Student: The target is an AAA+ ATPase domain-containing protein.

Target sequence: MPNIALYGLPGAGKSTFARLLTQQLGTSGVPCALVKIGAPLYELQALIYSVAGRPLLEPTAQDGLLLADLAGHLRRINPTSLTDLFAAKVAAAPSGSVLVCDDMRAPDVEAVTDLGFRLVEITAPEPLRCRRRQSRGDLSQGDEQHPSEAPVEAQPWLRVHNDGDLDRLWDEAGRVAAQVLR

Starting minibinder: MKLTKKQEKEFEKFVKKLEKKGMSKDFVIDLVTFFANRNNASIIREILKDHGFENEIELFDKLLDFVEKAKN

Backbone model:
């Protein structure tokens, strides 16, 4: 059973699909976990906010500008820093589990595919993506021109179209789960 | 799902409270529609957490309870 990495433009519904896919796999008795390449960045974000005298109240808060800058500095210091930590997490995963990564970005694709992840592209119409970006409670919006926000140019194993209907997206998660289980 | 005029007013009250917390009307409707069709509140809670709305889960649960009663 392959591990899965999701990609798509901001607001395409990657995190939502990851949650739906995890539940679909769980109903088939497969241990499944969401894993993030950016997990160390959220820890650094929390430390910076604490030092700045504005401790974060919610662990899921996203300062998109800060997170992008932190990733840039870590990659400047060590180009594989984030993906090395991710690889260690993948190696520690329980045997027989499926890992779902929902935050792969263009710089990460080679390392993620070298770890054996299969790619699933999530697409959505521009009007839907725009509304979803506006409904997120981010502390700041990321820079769409930042190199880490560049479109992923890889060939996907599977494509999922998100037309805004969560019932259809749930069914698509079932389809992807069935492919994982084969 | 059809709402009475009274139910529509109550629904709009929930939406306005959630909009004050930064949650768009379209996002609220998407989640409510999914709940009405699938009755899966656990997914909705996870989606709210992922979008930074963990503190609004209690208010959203009241909205989902309203929606469930409106279906009956």
């Amino acid at each position: 059973m392959p591990n899965i990495a999701l990609y798509g433009l901001p607001g395409a519904g990657k995190s939502t699909f990851a949650r739906l896919l995890t539940q679909q796999l769980g109903t088939s008795g497969v241990p499944c976990a969401l894993v993030k390449i950016g997990a160390p960045l959220y820890e650094l974000q929390a430390l910076i906010y604490s030092v700045a005298g504005r401790p974060l109240l919610e662990p899921t808060a996203q300062d998109g500008l800060l997170l992008a800058d932190l990733a840039g500095h870590l990659r400047r210091i060590n180009p594989t820093s984030l993906t090395d930590l991710f690889a260690a997490k993948v190696a520690a995963a329980p045997s027989g589990s499926v890992l779902v990564c929902d935050d792969m970005r263009a710089p990460d694709v080679e390392a993620v595919t070298d770890l054996g992840f299969r790619l699933v592209e999530i697409t959505a119409p521009e009007p839907l993506r725009c509304r979803r970006r506006q409904s997120r409670g981010d502390l700041s919006q990321g820079d769409e021109q930042h190199p880490s926000e560049a479109p992923v140019e890889a060939q996907p194993w599977l494509r999922v179209h998100n037309d805004g209907d969560l019932d259809r997206l749930w069914d698509e998660a079932g389809r992807v789960a069935a492919q994982v289980l084969r | 799902m059809k709402l009475t005029k009274k139910q529509e007013k109550e629904f709009e009250k929930f939406v306005k409270k959630l909009e004050k917390k930064g949650m768009s009307k379209d996002f609220v409707i998407d989640l409510v529609t999914f709940f009405a069709n699938r009755n899966n509140a656990s997914i909705i809670r996870e989606i709210l957490k992922d979008h930074g709305f963990e503190n609004e889960i209690e208010l959203f649960d009241k909205l989902l309870d309203f929606v469930e009663k409106a279906k009956n």

Tutor: The structures and binding effects here are all model predictions, so experiments might show something different.

Student: The binder's Asp50 touches target Ser15 and forms a salt bridge with Arg19, while its Phe53 rests against target Ser135 and Gly137. Is D50K/F53P tolerated without loss of affinity?

Tutor: No, predicted affinity is lost, and no reliable binding pose emerges. Lysine may repel Arg19, and proline may distort the binder's fourth helix. The starting design stays as the parent.

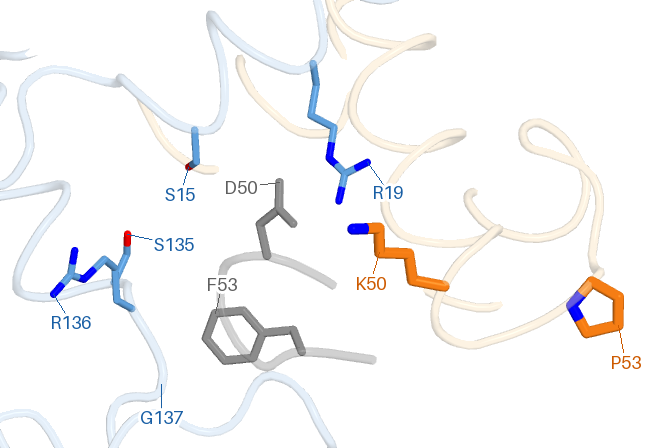
D50K/F53P overlaid on the parent's pose near target Ser15, Arg19 and Ser135, with old side chains gray, new ones orange and target residues blue. Dashes in these pictures mark polar contacts in a single prediction; the description keeps to bonds found in a majority of the models.

Student: Ser24, in a binder loop, only grazes target Arg131 and Ser135. Does S24F disrupt the binder's association with the target?

Tutor: Yes, on this parent, association is predicted to be disrupted. The binder's placement becomes uncertain, which serine's faint contacts don't explain.

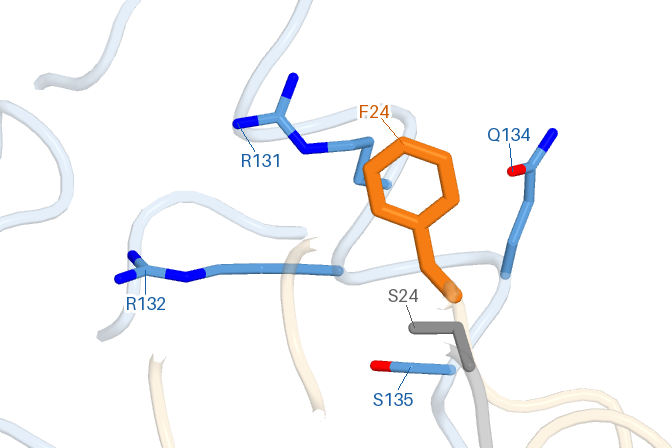
S24F overlaid on the parent's pose near target Arg131 and Ser135.

Student: Binder Phe34 lies against target Leu166, Asp167 and Trp170, and binder Ile43 against target Leu20 and Gln23. With F34Q/I43V, does the binder become less sticky?

Tutor: Yes, less sticky in the prediction, with no dependable pose. Both mutations reduce hydrophobic surface, so either could be responsible.

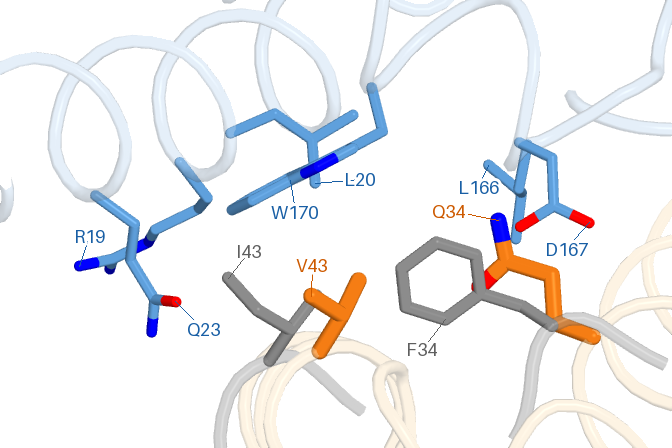
F34Q/I43V overlaid on the parent's pose near target Leu20, Gln23, Leu166 and Trp170.

Student: Binder Asp50 pairs with target Arg19, and binder His51 touches target Arg136 and shares a backbone hydrogen bond with Gly137. If we make D50Q/H51R, do we lose affinity?

Tutor: Yes, computed affinity falls, and the binding mode is unclear. Removing an acid and adding a base probably suits this arginine-rich surface poorly.

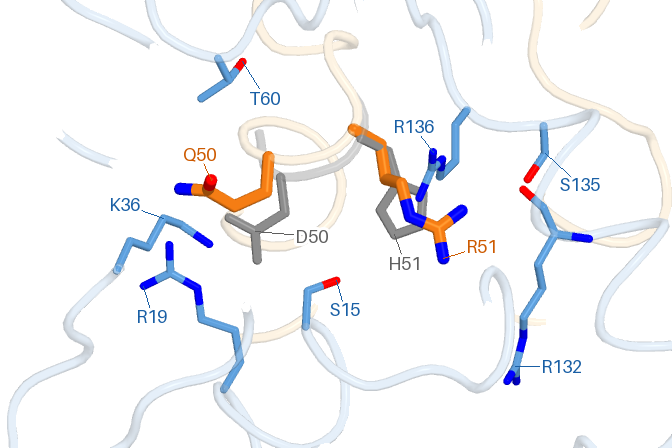
D50Q/H51R overlaid on the parent's pose near target Arg19, Arg132 and Arg136.

Student: Binder Asp26 forms a salt bridge with target Arg131. Binder Arg38 pairs with target Asp167 and Asp171 and leans on Trp170. Is D26F/R38E tolerated?

Tutor: No, affinity is predicted to drop, with no convincing complex. Both mutations remove charge pairs, and glutamate may also repel the target's aspartates.

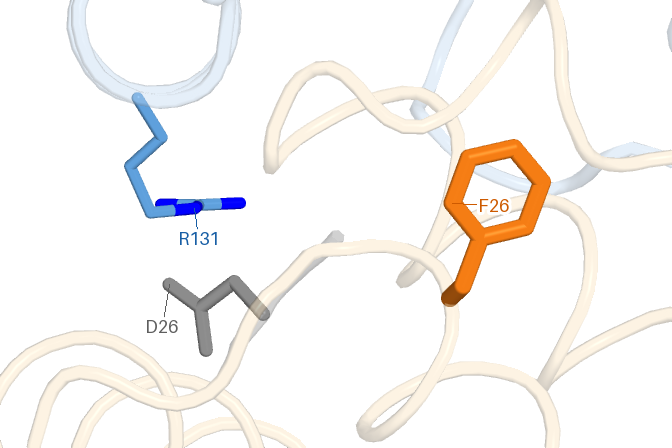
D26F overlaid on the parent's pose near target Arg131.

Student: In the binder's third helix, Ile43 meets target Leu20 and Gln23, and His51 meets target Arg136 and Gly137. Does I43L/H51N disrupt association?

Tutor: No, predicted association is strongly promoted, and this variant becomes the parent. Leu43 keeps isoleucine's partners and also reaches target Arg19 and Trp170. Asn51 trades histidine's contacts for a hydrogen bond to target Thr16. Elsewhere, binder Asp30 gains contact with target Leu166, while binder Ile47 leaves Thr16. Leucine's shape may fit the hydrophobic patch better, and asparagine may anchor the helix, but neither can take the credit alone.

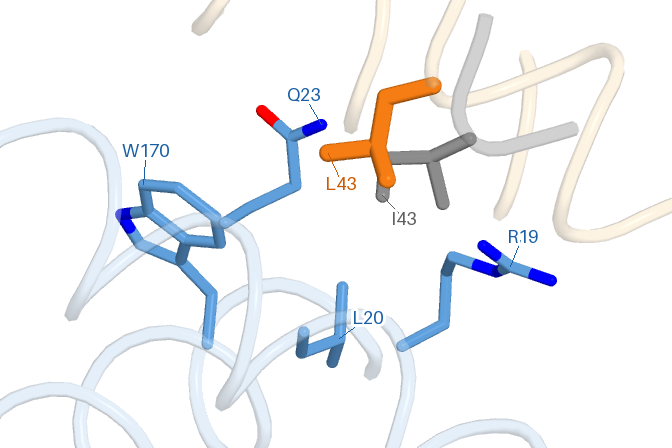
I43L with target Arg19, Leu20, Gln23 and Trp170.

Student: With L43A, which shortens the side chain touching target Arg19, Leu20, Gln23 and Trp170, does the binder become less sticky?

Tutor: Yes, it is expected to be far less sticky, without a well-defined pose. Alanine is probably too small to cover that patch.

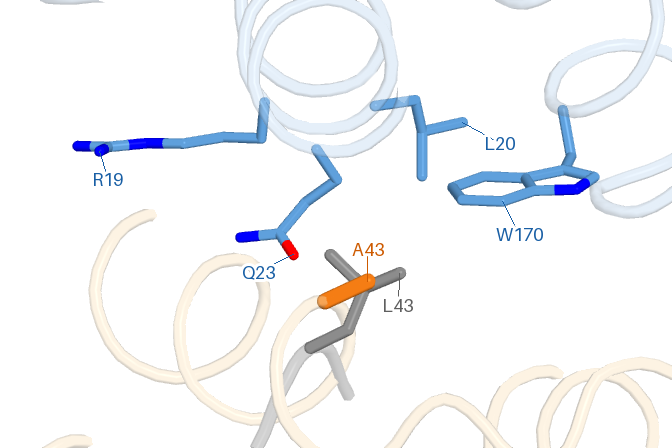
L43A with target Arg19, Leu20, Gln23 and Trp170.

Student: Binder Phe34 still sits against target Leu166, Asp167 and Trp170. If we make F34N, do we lose affinity?

Tutor: Yes, modelled affinity falls sharply, and no trustworthy pose remains. A small polar amide likely cannot replace an aromatic ring against leucine and tryptophan.

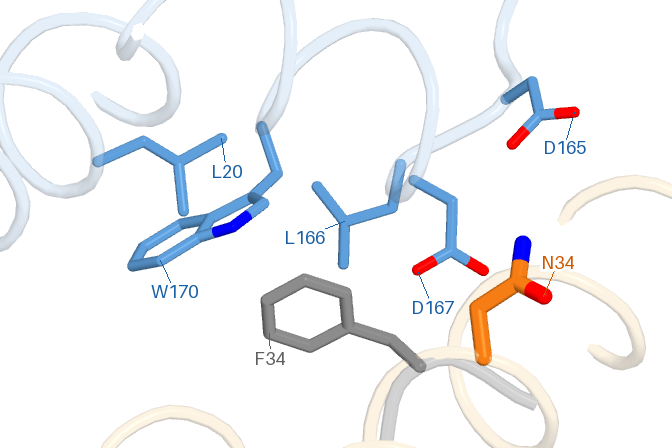
F34N overlaid on the parent's pose near target Leu166, Asp167 and Trp170.

Student: Binder Asp26 now only brushes target Arg131, while binder Asp50 keeps its salt bridge to target Arg19. Is D26R/D50G tolerated?

Tutor: No, much of the predicted affinity is lost, along with any clear placement. Arginine puts positive charge near Arg131, while glycine removes the salt bridge and may loosen the helix. Either could matter.

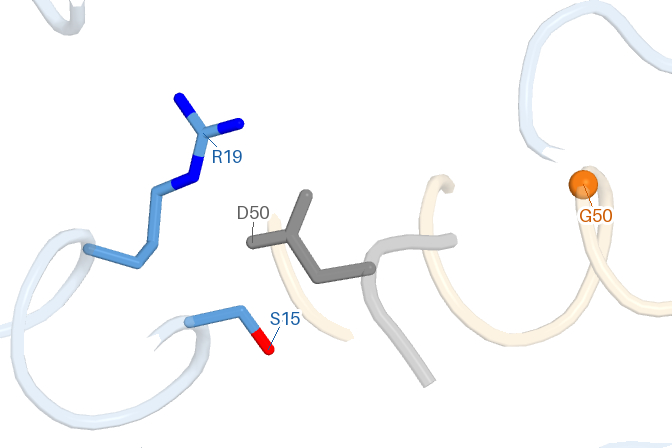
D50G overlaid on the parent's pose near target Ser15 and Arg19.

Student: Binder Asp30 touches target Asp165 and Leu166 and hydrogen-bonds to the Leu166 backbone. Binder Glu54 just skims target Pro59. Does D30I/E54R disrupt association?

Tutor: Yes, computed association is severely disrupted, leaving the pose uncertain. Losing the hydrogen bond is a plausible cause, though this variant cannot separate the two mutations.

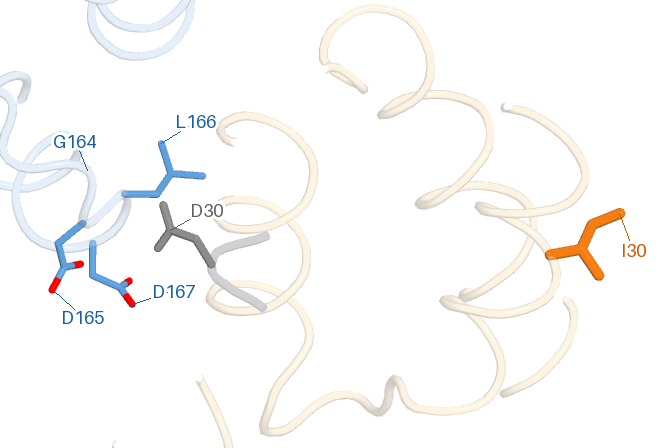
D30I overlaid on the parent's pose near target Asp165 and Leu166.

Student: Besides bonding to that backbone, Asp30 sits close to the like charge of target Asp165. With D30L alone, is the binder less sticky?

Tutor: Yes, far less sticky by prediction, with no reliable complex. Neither leucine nor isoleucine has a side chain that can accept a hydrogen bond, which suggests that the bond outweighs the nearby repulsion.

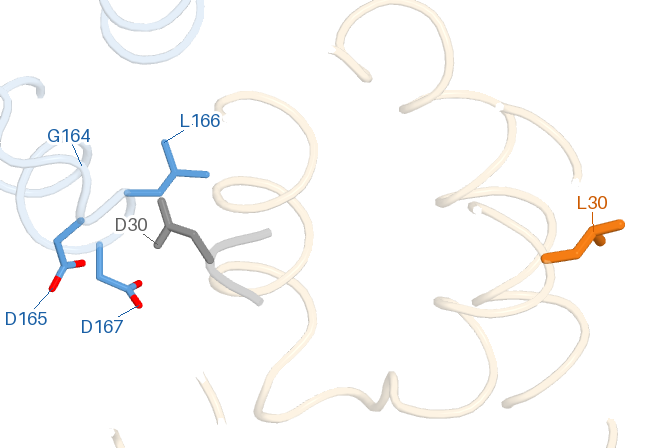
D30L overlaid on the parent's pose near target Asp165 and Leu166.

Student: Binder Phe27 has no consistent target contact in this parent, and binder Arg38 still engages target Asp167, Asp171 and Trp170. If we make F27E/R38H, do we lose affinity?

Tutor: No, we gain predicted affinity, and both mutations join the parent. Glu27 lightly touches target Ser135. His38 gives up the salt bridges but hydrogen-bonds to Asp167 and stays against Trp170. Its ring may suit the tryptophan, or glutamate may complement the target's nearby arginines, but the contacts don't settle why the pair helps.

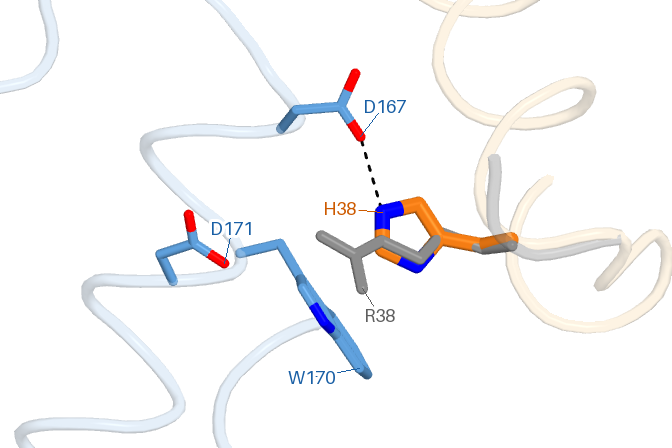
R38H with target Asp167, Trp170 and Asp171.

Student: Binder Asn37 hydrogen-bonds to target Asp167, and binder Asp50 pairs with target Arg19. Is N37H/D50I tolerated?

Tutor: No, the computed loss of affinity is large, and the binder has no dependable position. Isoleucine cannot form the salt bridge, and histidine may not reproduce asparagine's hydrogen bond.

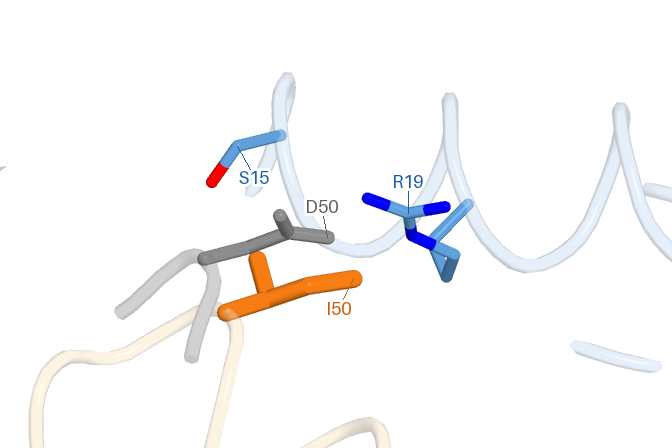
D50I overlaid on the parent's pose near target Ser15 and Arg19.

Student: Binder Phe34 and Leu43 both touch target Trp170, within a patch that includes Leu166 and Leu20. Does F34Q/L43I disrupt association?

Tutor: Yes, modelled association is badly disrupted, with no clear pose. Glutamine removes the aromatic ring, and isoleucine, which branches closer to the backbone, may reach Trp170 less well.

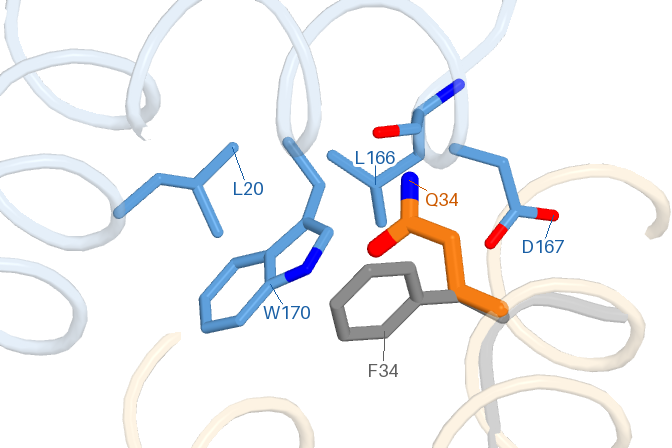
F34Q overlaid on the parent's pose near target Leu20, Leu166 and Trp170.

Student: With F34W, which changes the ring facing target Leu166, Asp167 and Trp170, does the binder become less sticky?

Tutor: Yes, it is predicted to be much less sticky. Trp34 touches the same residues, but binder Leu43 loses contact with target Leu20. The larger ring may push its neighbor out of place, so size seems to matter as well as hydrophobicity.

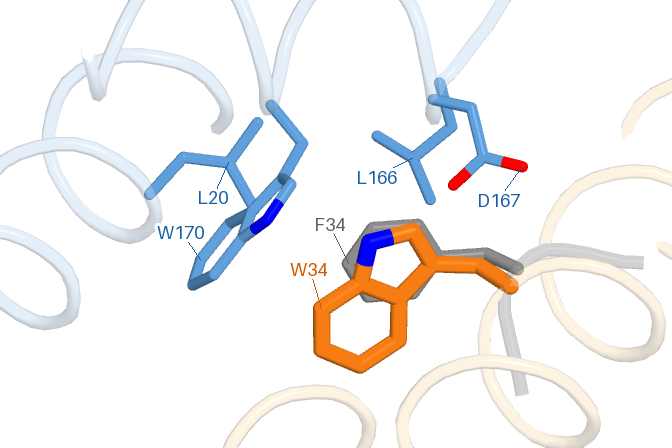
F34W with target Leu20, Leu166, Asp167 and Trp170.

Student: In the current parent, Ser24 makes no persistent contact with the target. If we make S24F here, do we lose affinity?

Tutor: No, we gain it in the prediction, and this variant becomes the parent. Phe24 lies against target Arg131 and Ser135, plausibly because an aromatic ring pairs well with arginine. The same mutation hurts the starting design, so its benefit appears to depend on the mutations adopted since, though which ones is unclear.

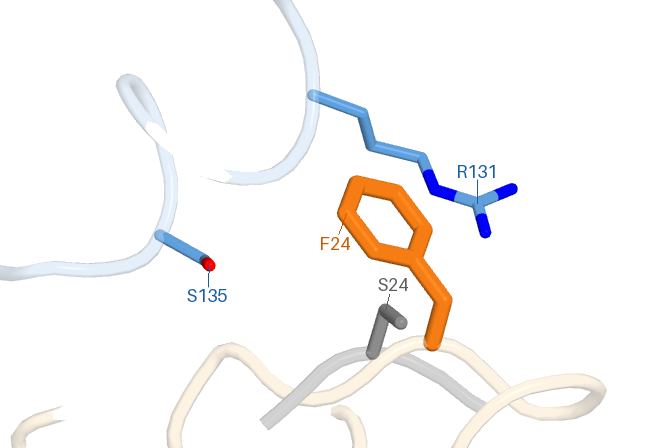
S24F with target Arg131 and Ser135.

Student: Which design is best overall?

Tutor: The one carrying S24F/F27E/R38H/I43L/H51N. It is predicted to bind far better than the start, with a confidently modelled interface.

Final sequence: MKLTKKQEKEFEKFVKKLEKKGMFKDEVIDLVTFFANHNNASLIREILKDNGFENEIELFDKLLDFVEKAKN

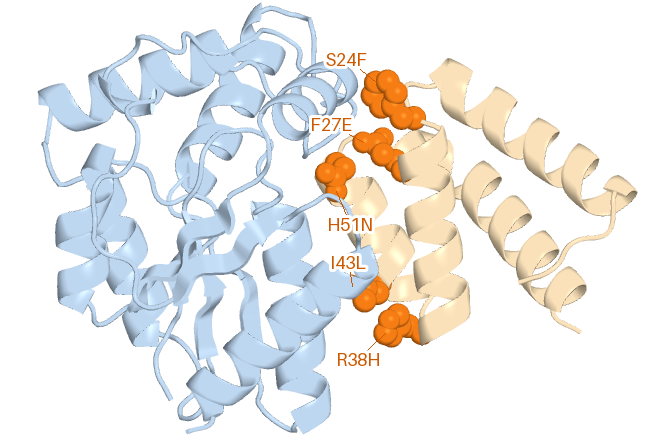
The whole final complex, with the target pale blue, the binder pale orange and side chains that differ from the start as orange spheres.

Student: What does this target want from a binder?

Tutor: The predictions favor a closely fitted hydrophobic center, with binder Phe34 against target Leu166 and Trp170, and binder Leu43 against target Arg19, Leu20 and Gln23.

Around it, they favor hydrogen-bonding side chains: binder Asp30 to the backbone of target Leu166, binder Asn37 and His38 to target Asp167, and binder Asn51 to target Thr16. Acids face the target's arginines, with binder Glu46 and Asp50 at Arg19 and binder Asp26 at Arg131. Binder Phe24 adds contact at the edge, given a suitable parent.

The predictions argue against a polar or oversized residue at binder position 34, a tiny one at 43 and an aliphatic one at 30. They also favor keeping Asp50, since every variant replacing it fares worse, although each carries another mutation too.